Interviewer: The target is an ester cyclase from Actinomycetes.

Target sequence: MSEDKTTELARRFVEAAWSNSGGYATLEALAAPEFSVKYSLMPAPIEGVEAYCALLRQTRASLEDIYIKFVHVATQGNTAVFSWEGGGTHKGEIMGIPGTGGALHWTGISIVEVTDGKVTKEWGEEDSARVLRQLGVIPAGI

Starting minibinder: SDLFKGVKFKDKDEIIEGIEMLQDNQPSSYKFLLKALKSGDKEKAKELAEDMEEALEEFIEALS

This is the structural model for those sequences.
């Protein structure tokens, strides 16, 4: 598979996960049976696309108007790397903090592995300090 | 952390190496961050979260 096709599949996968309404059918179609995903703040990977979609639905209970905007893209072989901006409206409880109605915005990266036309693995990381400050979980800087 | 301070990735191999460095550094930092939050040590949590944010921002800058 060409690197352009790898990038296209990986982009579609990440966009489907973080589109406002959620592209769950697209995720199920693109994920390999062995798909796993880990975000930095999770203690363990989520195994399988069904569990991932469940997490994404739970996330949408607390965040509305979810968006993602890709900034940088680099692909080597089977691995696509994205930097992005994203966010949403804080409507439900996050880390014990009731929804404020305020906007949340953060940046991050997604590393996506594609094999035989299917997404096999994703690792994601976000700028947690920005999110935690916006929620009031840690003190603001100056 | 200064993992990627002033770095510009020259090719895709350097990007992959940079990802490996970031993954090795950040999971330990997140583990300590979660521990600090659970214990209520908000100043330690702030320090750790800022270090992780800085490393991520430097990595993203190195992509450009």
């Amino acid at each position: 598979m060409s690197e352009d096709k790898t990038t296209e599949l990986a982009r579609r996968f990440v966009e489907a996960a973080w589109s406002n309404s959620g592209g769950y059918a697209t995720l199920e179609a693109l994920a390999a049976p062995e798909f796993s995903v880990k975000y930095s703040l999770m203690p363990a990977p989520i195994e399988g696309v069904e569990a991932y979609c469940a997490l994404l639905r739970q996330t949408r209970a607390s965040l509305e108007d979810i968006y993602i905007k890709f900034v940088h893209v680099a692909t080597q072989g089977n691995t696509a790397v994205f930097s992005w901006e994203g966010g949403g409206t804080h409507k439900g409880e996050i880390m014990g903090i009731p929804g404020t109605g305020g906007a949340l915005h953060w940046t991050g990266i997604s590393i996506v592995e594609v094999t035989d036309g299917k997404v096999t693995k994703e690792w994601g990381e976000e700028d947690s300090a920005r999110v935690l400050r916006q929620l009031g979980v840690i003190p603001a800087g100056i | 952390s200064d993992l990627f301070k002033g770095v510009k990735f020259k090719d895709k191999d350097e990007i992959i190496e940079g990802i490996e460095m970031l993954q090795d550094n950040q999971p330990s930092s997140y583990k300590f961050l979660l521990k600090a939050l659970k214990s209520g040590d908000k100043e330690k949590a702030k320090e750790l979260a800022e270090d992780m944010e800085e490393a991520l921002e430097e990595f993203i800058e190195a992509l450009s």

Designer: All structures and binding outcomes here are computed predictions, with no affinity measurements behind them.

Interviewer: The first step mutates the binder's first helix: Tyr30Phe. What happens?

Designer: It is predicted to diminish binding, so the starting design remains the reference. Tyr30 lies against the target's Ser40 and Leu41 and hydrogen-bonds to Glu125, Ser128 and the Glu126 backbone. Losing its hydroxyl may matter in this pose, but the variant cannot be placed reliably.

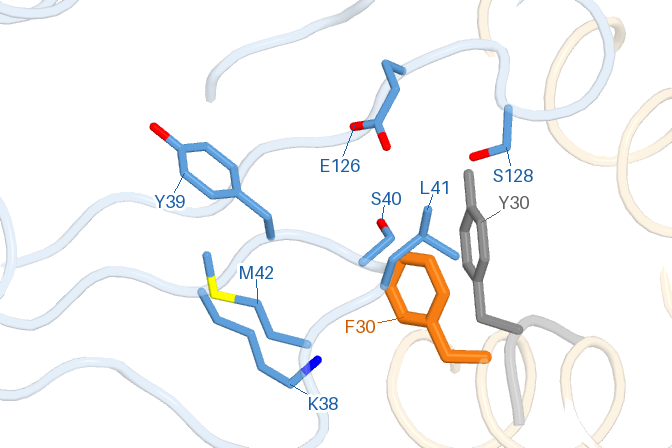
Tyr30Phe overlaid on the earlier pose near target Ser40, Leu41 and Ser128, with the old side chain gray, the new orange and target residues blue. Only one of the repeated predictions is pictured each time, with dashes for its possible hydrogen bonds; the text counts only contacts that most of the models share.

Interviewer: And Glu53Tyr, in the second helix?

Designer: The calculation disfavors it. Glu53 forms a salt bridge with the target's Arg133, despite sitting near the like-charged Asp127. Neutral tyrosine cannot replace that bridge, a plausible cost, though its pose is uncertain.

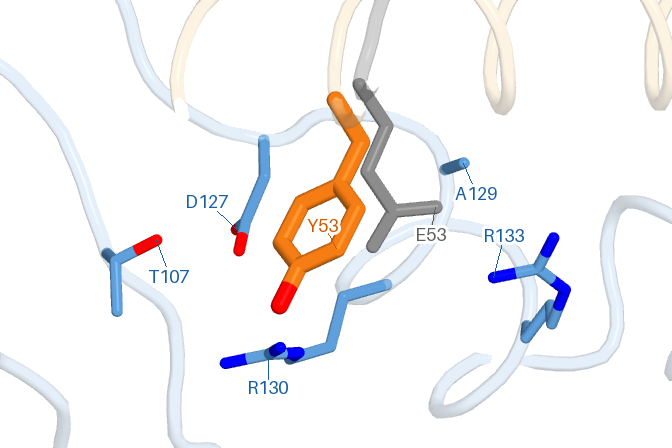
Glu53Tyr overlaid on the earlier pose near target Asp127, Arg130 and Arg133.

Interviewer: What about Tyr30Trp?

Designer: That design is less likely to bind, by the model, and has no dependable pose. The larger ring probably cannot reproduce tyrosine's hydrogen bonds to the target.

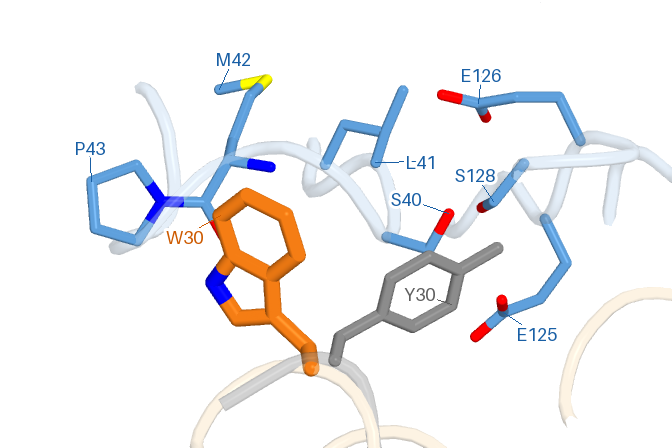
Tyr30Trp near target Leu41, Glu125 and Ser128.

Interviewer: How does Leu56Lys fare, in the second helix?

Designer: It is predicted to be damaging. Leu56 rests against the target's Ile109, Glu126 and Asp127. The acids might seem to invite lysine, but no clear pose emerges; perhaps covering Ile109 matters more.

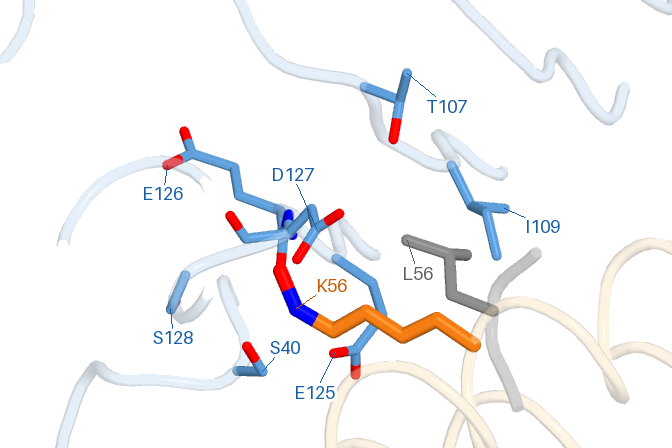
Leu56Lys near target Ile109, Glu126 and Asp127.

Interviewer: Suppose Pro27Ala, Tyr30Phe and Glu50Asp come together?

Designer: They are predicted to boost binding greatly, and this becomes the reference. The pose shifts. Ala27 grazes the target's Ser40, where proline had no steady contact. Phe30 keeps Leu41 without tyrosine's hydrogen bonds, and Asp50 retains the Arg133 salt bridge. Binder Lys12 trades target Glu3 and Thr75 for hydrogen bonds to Gln76 and Asn78, while binder Ile15 reaches Val81. Removing proline may regularize the helix, but this step cannot assign credit.

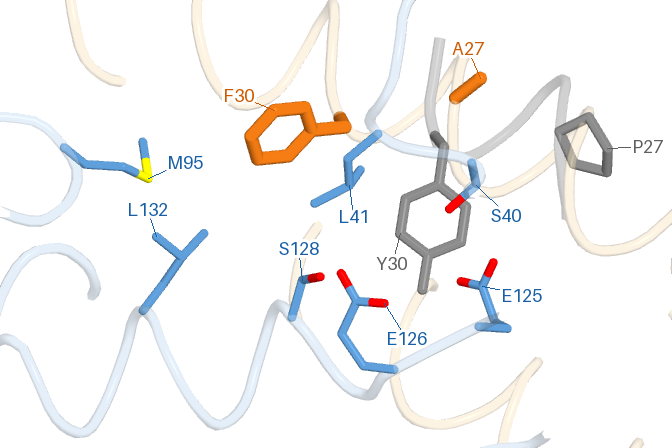
Tyr30Phe and Pro27Ala near target Ser40, Leu41 and Glu125.

Interviewer: From there, what does Lys46Tyr do?

Designer: Predicted binding falls sharply. Lys46, in the second helix, touches Gly141 in the target's tail. A rigid ring may fit poorly there, but without a trustworthy pose that is a guess.

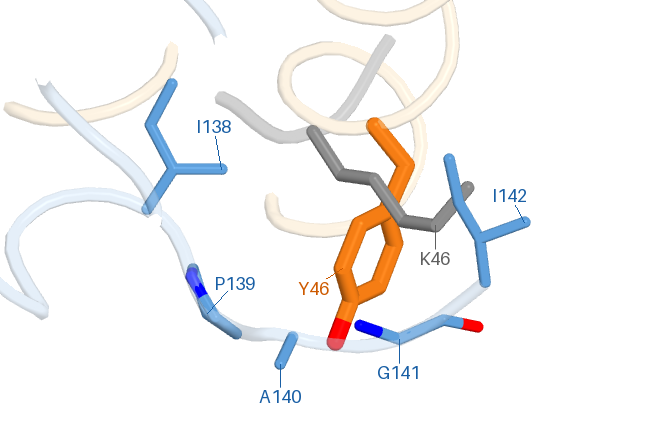
Lys46Tyr near target Pro139, Gly141 and Ile142.

Interviewer: And its neighbor, with Ala45Ile?

Designer: It is strongly disfavored by the calculation. Alanine only brushes the target's Ile138, whereas isoleucine presses against Ile138 and Ile142. Elsewhere, despite some new contacts, binder Ile16 and Glu20 lose target Trp123, and binder Lys42 loses Pro139. The added bulk may disturb the overall fit.

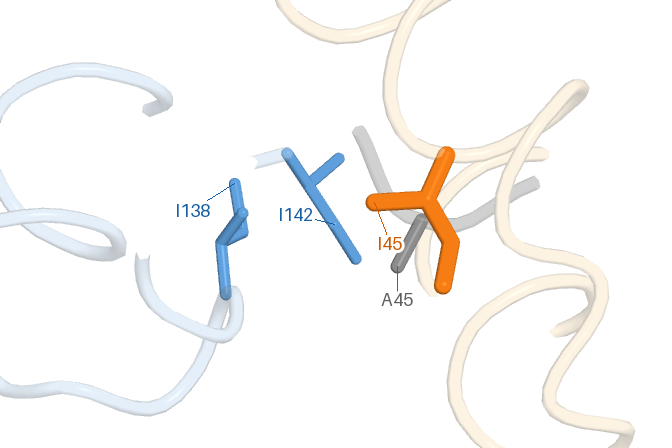
Ala45Ile near target Ile138 and Ile142.

Interviewer: In the first helix, what about Gln23Met?

Designer: The model makes it far less likely to bind, with no reliable placement. Gln23 sits against the target's Ser40 and hydrogen-bonds to the backbones of Lys38 and Gly124. Methionine is similar in size but lacks the amide those bonds probably require.

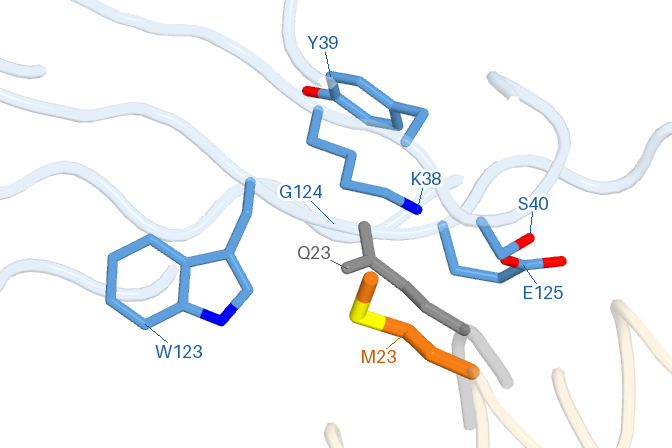
Gln23Met near target Lys38, Ser40 and Gly124.

Interviewer: How about Lys12Val, Lys46Met and Asp50Phe together?

Designer: The combination is predicted to diminish binding. Val12 spreads over the target's Ala74, Thr75, Gln76 and Thr79, but the hydrogen bonds to Gln76 and Asn78 disappear. Met46 adds contact with Pro139 and Ile142, and Phe50 leans on Arg133 without a salt bridge. Nonpolar contact seems not to repay the polar losses, though no single mutation can be blamed.

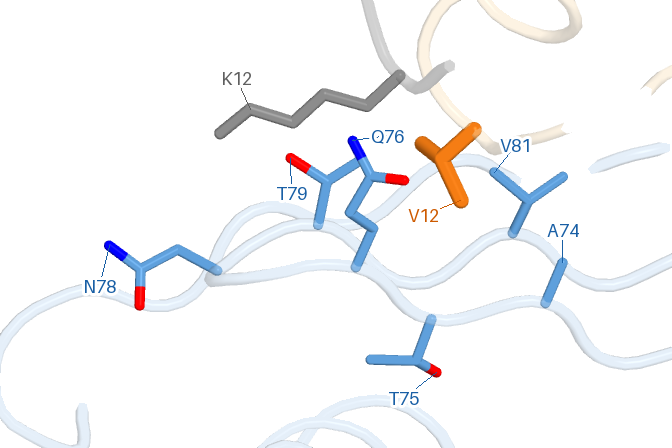
Lys12Val near target Thr75, Gln76, Asn78 and Thr79.

Interviewer: What does Leu48Ile do in the second helix?

Designer: It is predicted to be advantageous and joins the reference. Neither side chain steadily touches the target. Binder Leu56 exchanges target Ile109 for Glu126, and binder Ile60 gains Ser83. The helices may settle differently, but the contacts do not really explain the gain.

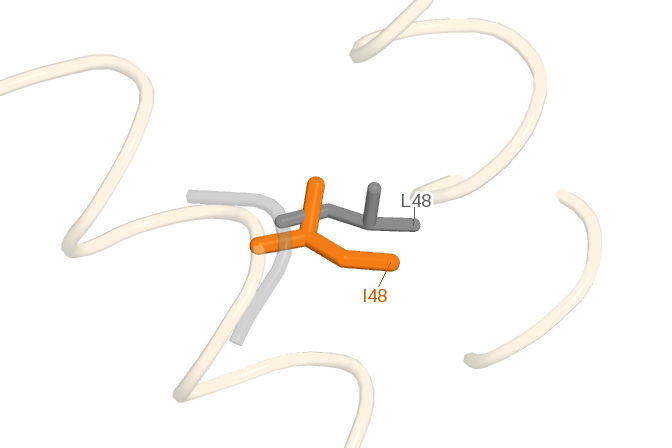
Leu48Ile, with no target residue close enough to draw.

Interviewer: And reverting with Asp50Glu?

Designer: That is predicted to be very damaging. Aspartate's salt bridge with the target's Arg133 gives way to faint contact with Ala129 and Arg133. Glutamate made this bridge in the starting pose, so the shorter acid apparently suits the shifted one better.

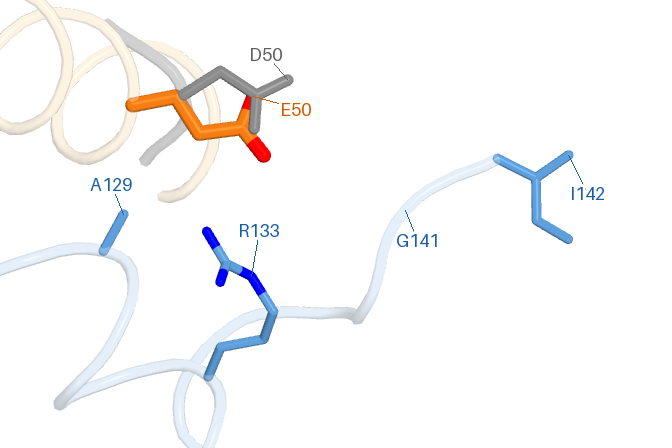
Asp50Glu near target Ala129 and Arg133.

Interviewer: What about Phe32Lys, in the first helix?

Designer: By the model, it is more likely to bind, and it is carried forward. Neither residue makes steady target contact, and binder Leu56 merely loses target Glu126. Lysine may suit a solvent-facing site, but the contacts offer no explanation.

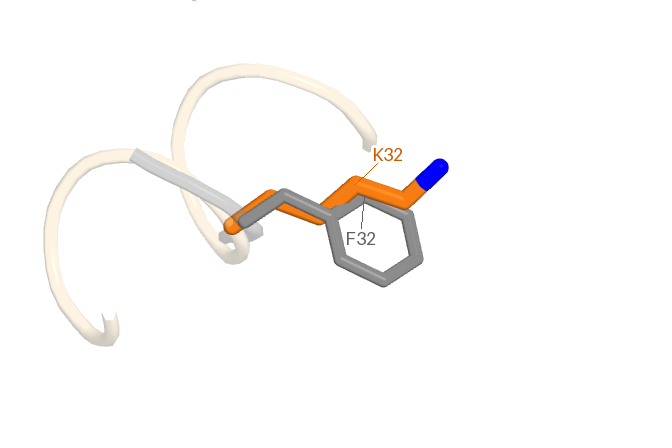
Phe32Lys, with no target residue close enough to draw.

Interviewer: How does Glu53Arg compare?

Designer: The calculation disfavors it heavily. Glu53 now bridges both Arg130 and Arg133 on the target. Arginine still touches Asp127 but loses those bridges and puts positive charge beside Arg133. As with tyrosine, giving up the acid appears costly.

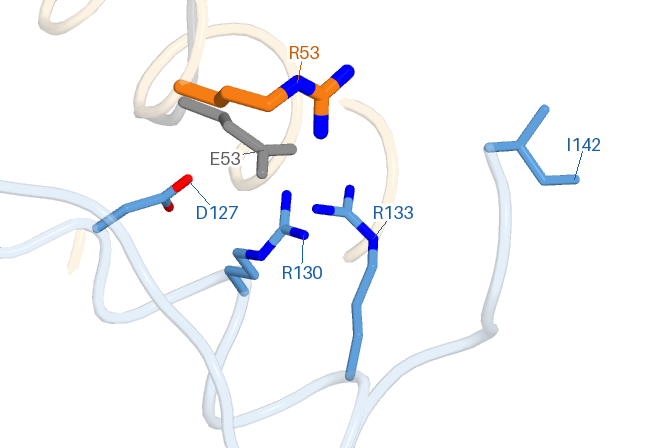
Glu53Arg near target Asp127, Arg130 and Arg133.

Interviewer: And Leu37Met, in the first helix?

Designer: It is predicted to be tolerated, with essentially no change, so the reference keeps leucine. Methionine preserves contact with the target's Val137 and adds Ile138. This hydrophobic patch seems to accept either side chain.

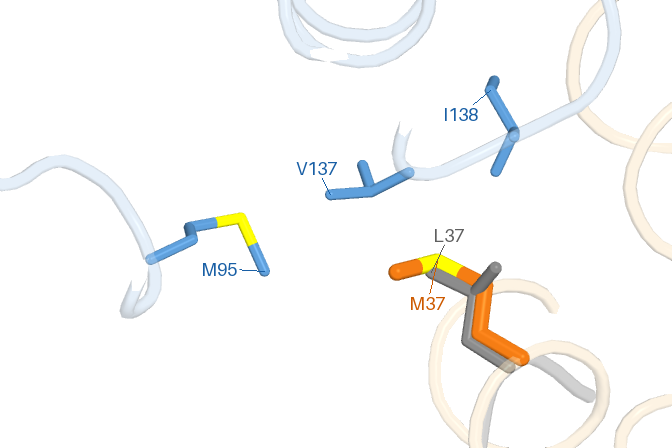
Leu37Met near target Val137 and Ile138.

Interviewer: What happens with Ile19Gln, in the same helix?

Designer: It is predicted to diminish binding severely. Ile19 nestles against Ile109, Ile111 and Trp123 on the target's strands. Glutamine loses Ile109, and binder Glu20 loses its Trp123 hydrogen bond. A polar amide probably suits this greasy surface poorly.

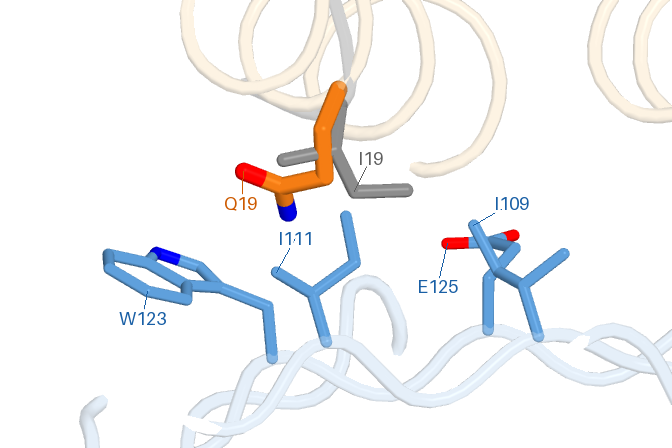
Ile19Gln near target Ile109, Ile111 and Trp123.

Interviewer: And Asp11Asn with Phe30Tyr and Asp50Glu?

Designer: That design is less likely to bind, by the model. Loop position 11 skims the target's Gln76 either way. Tyr30 touches Leu41 without recovering its original hydrogen bonds, and Glu50 again loses the Arg133 bridge. Asp50Glu is the likely liability, given its effect alone.

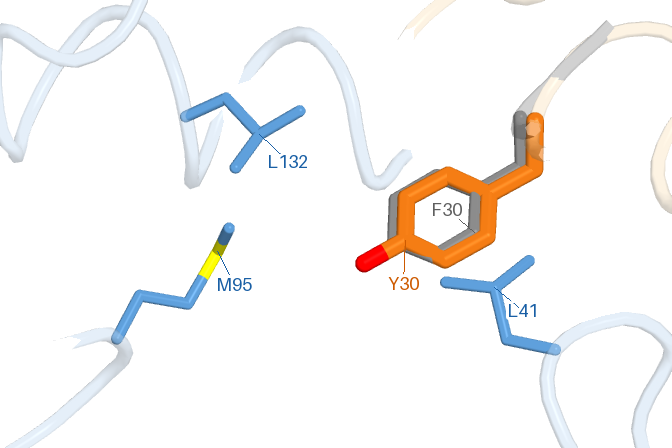
Phe30Tyr near target Leu41, Met95 and Leu132.

Interviewer: What about Glu53Asp, Leu56Glu and Ile60Thr?

Designer: Together they are predicted to be highly damaging. Asp53 keeps the target's Arg133 but loses Arg130. Glu56 leaves Ile109 and brings negative charge near Glu125 and Asp127. Thr60 loses Ser83 and hardly reaches Ile109. Each could contribute.

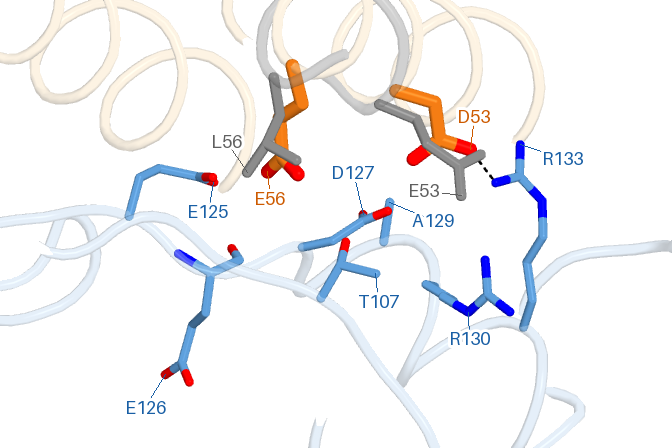
Leu56Glu and Glu53Asp near target Glu125, Asp127, Arg130 and Arg133.

Interviewer: How does Gln23Ser fare?

Designer: It is strongly disfavored by the calculation, and its pose is unresolved. Serine can hydrogen-bond but is probably too short to reach the target's Lys38 and Gly124 backbones. Alongside methionine's result, this suggests both reach and polarity matter.

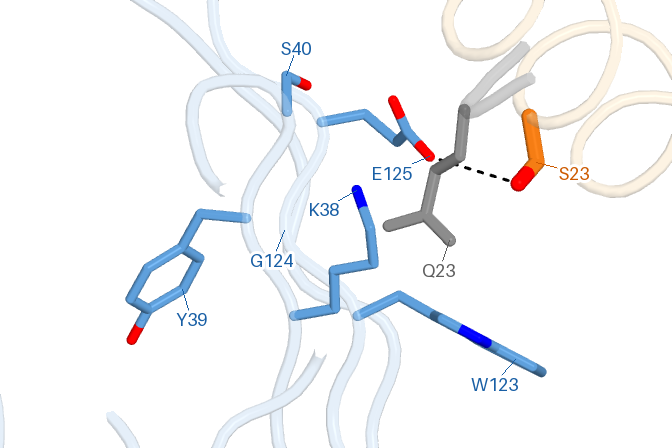
Gln23Ser near target Lys38, Ser40 and Gly124.

Interviewer: And Ile19Phe?

Designer: Binding is predicted to diminish, though less than with glutamine. The ring keeps the target's Ile109, Ile111 and Trp123 and extends to Gly124 and Glu125. No contact loss explains this; isoleucine may simply fit better.

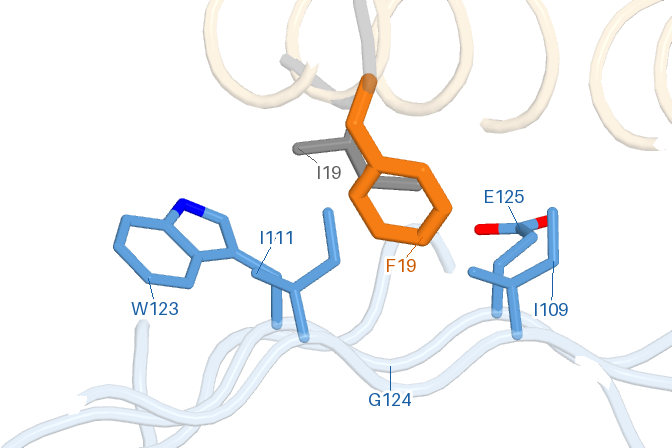
Ile19Phe near target Ile109, Ile111, Trp123 and Glu125.

Interviewer: Which design comes out best overall?

Designer: The reference carrying Pro27Ala, Tyr30Phe, Phe32Lys, Leu48Ile and Glu50Asp. It is predicted to bind far better than the start, with a confidently modelled interface.

Final sequence: SDLFKGVKFKDKDEIIEGIEMLQDNQASSFKKLLKALKSGDKEKAKEIADDMEEALEEFIEALS

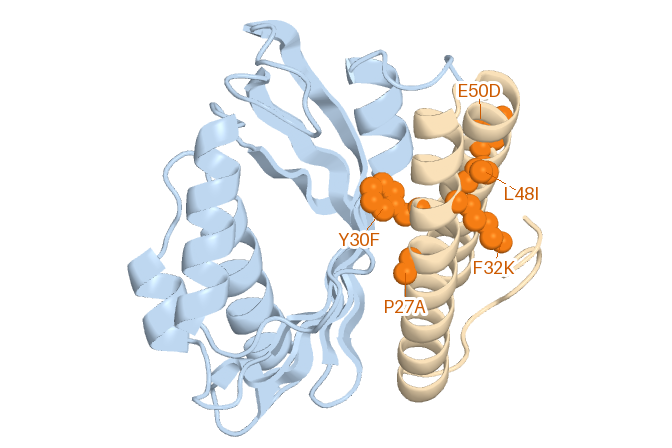
The final complex, with the target pale blue, the binder pale orange and side chains that differ from the start as orange spheres.

Interviewer: What does this target want from a binder?

Designer: The predictions favor hydrophobic cover for the target's strands: binder Ile19 against Ile109, Ile111 and Trp123, with Leu56, Phe59 and Ile60 also meeting Ile109. Binder Phe30 covers target Leu41 in the shifted pose, and leucine or methionine at 37 covers Val137.

They also favor polar groups of the right reach: binder Gln23 for the target's Lys38 and Gly124 backbones, a short aspartate at 50 for Arg133, and glutamate at 53 for Arg130 and Arg133. Away from the interface, Ile48 and Lys32 are favored for unclear reasons.

The calculations argue against charge at binder position 56, losing the acid at 53 or the amide at 23, a polar or aromatic replacement at 19, and bulk at 45 or a ring at 46 beside the target's tail. More contact alone does not mean better predicted binding.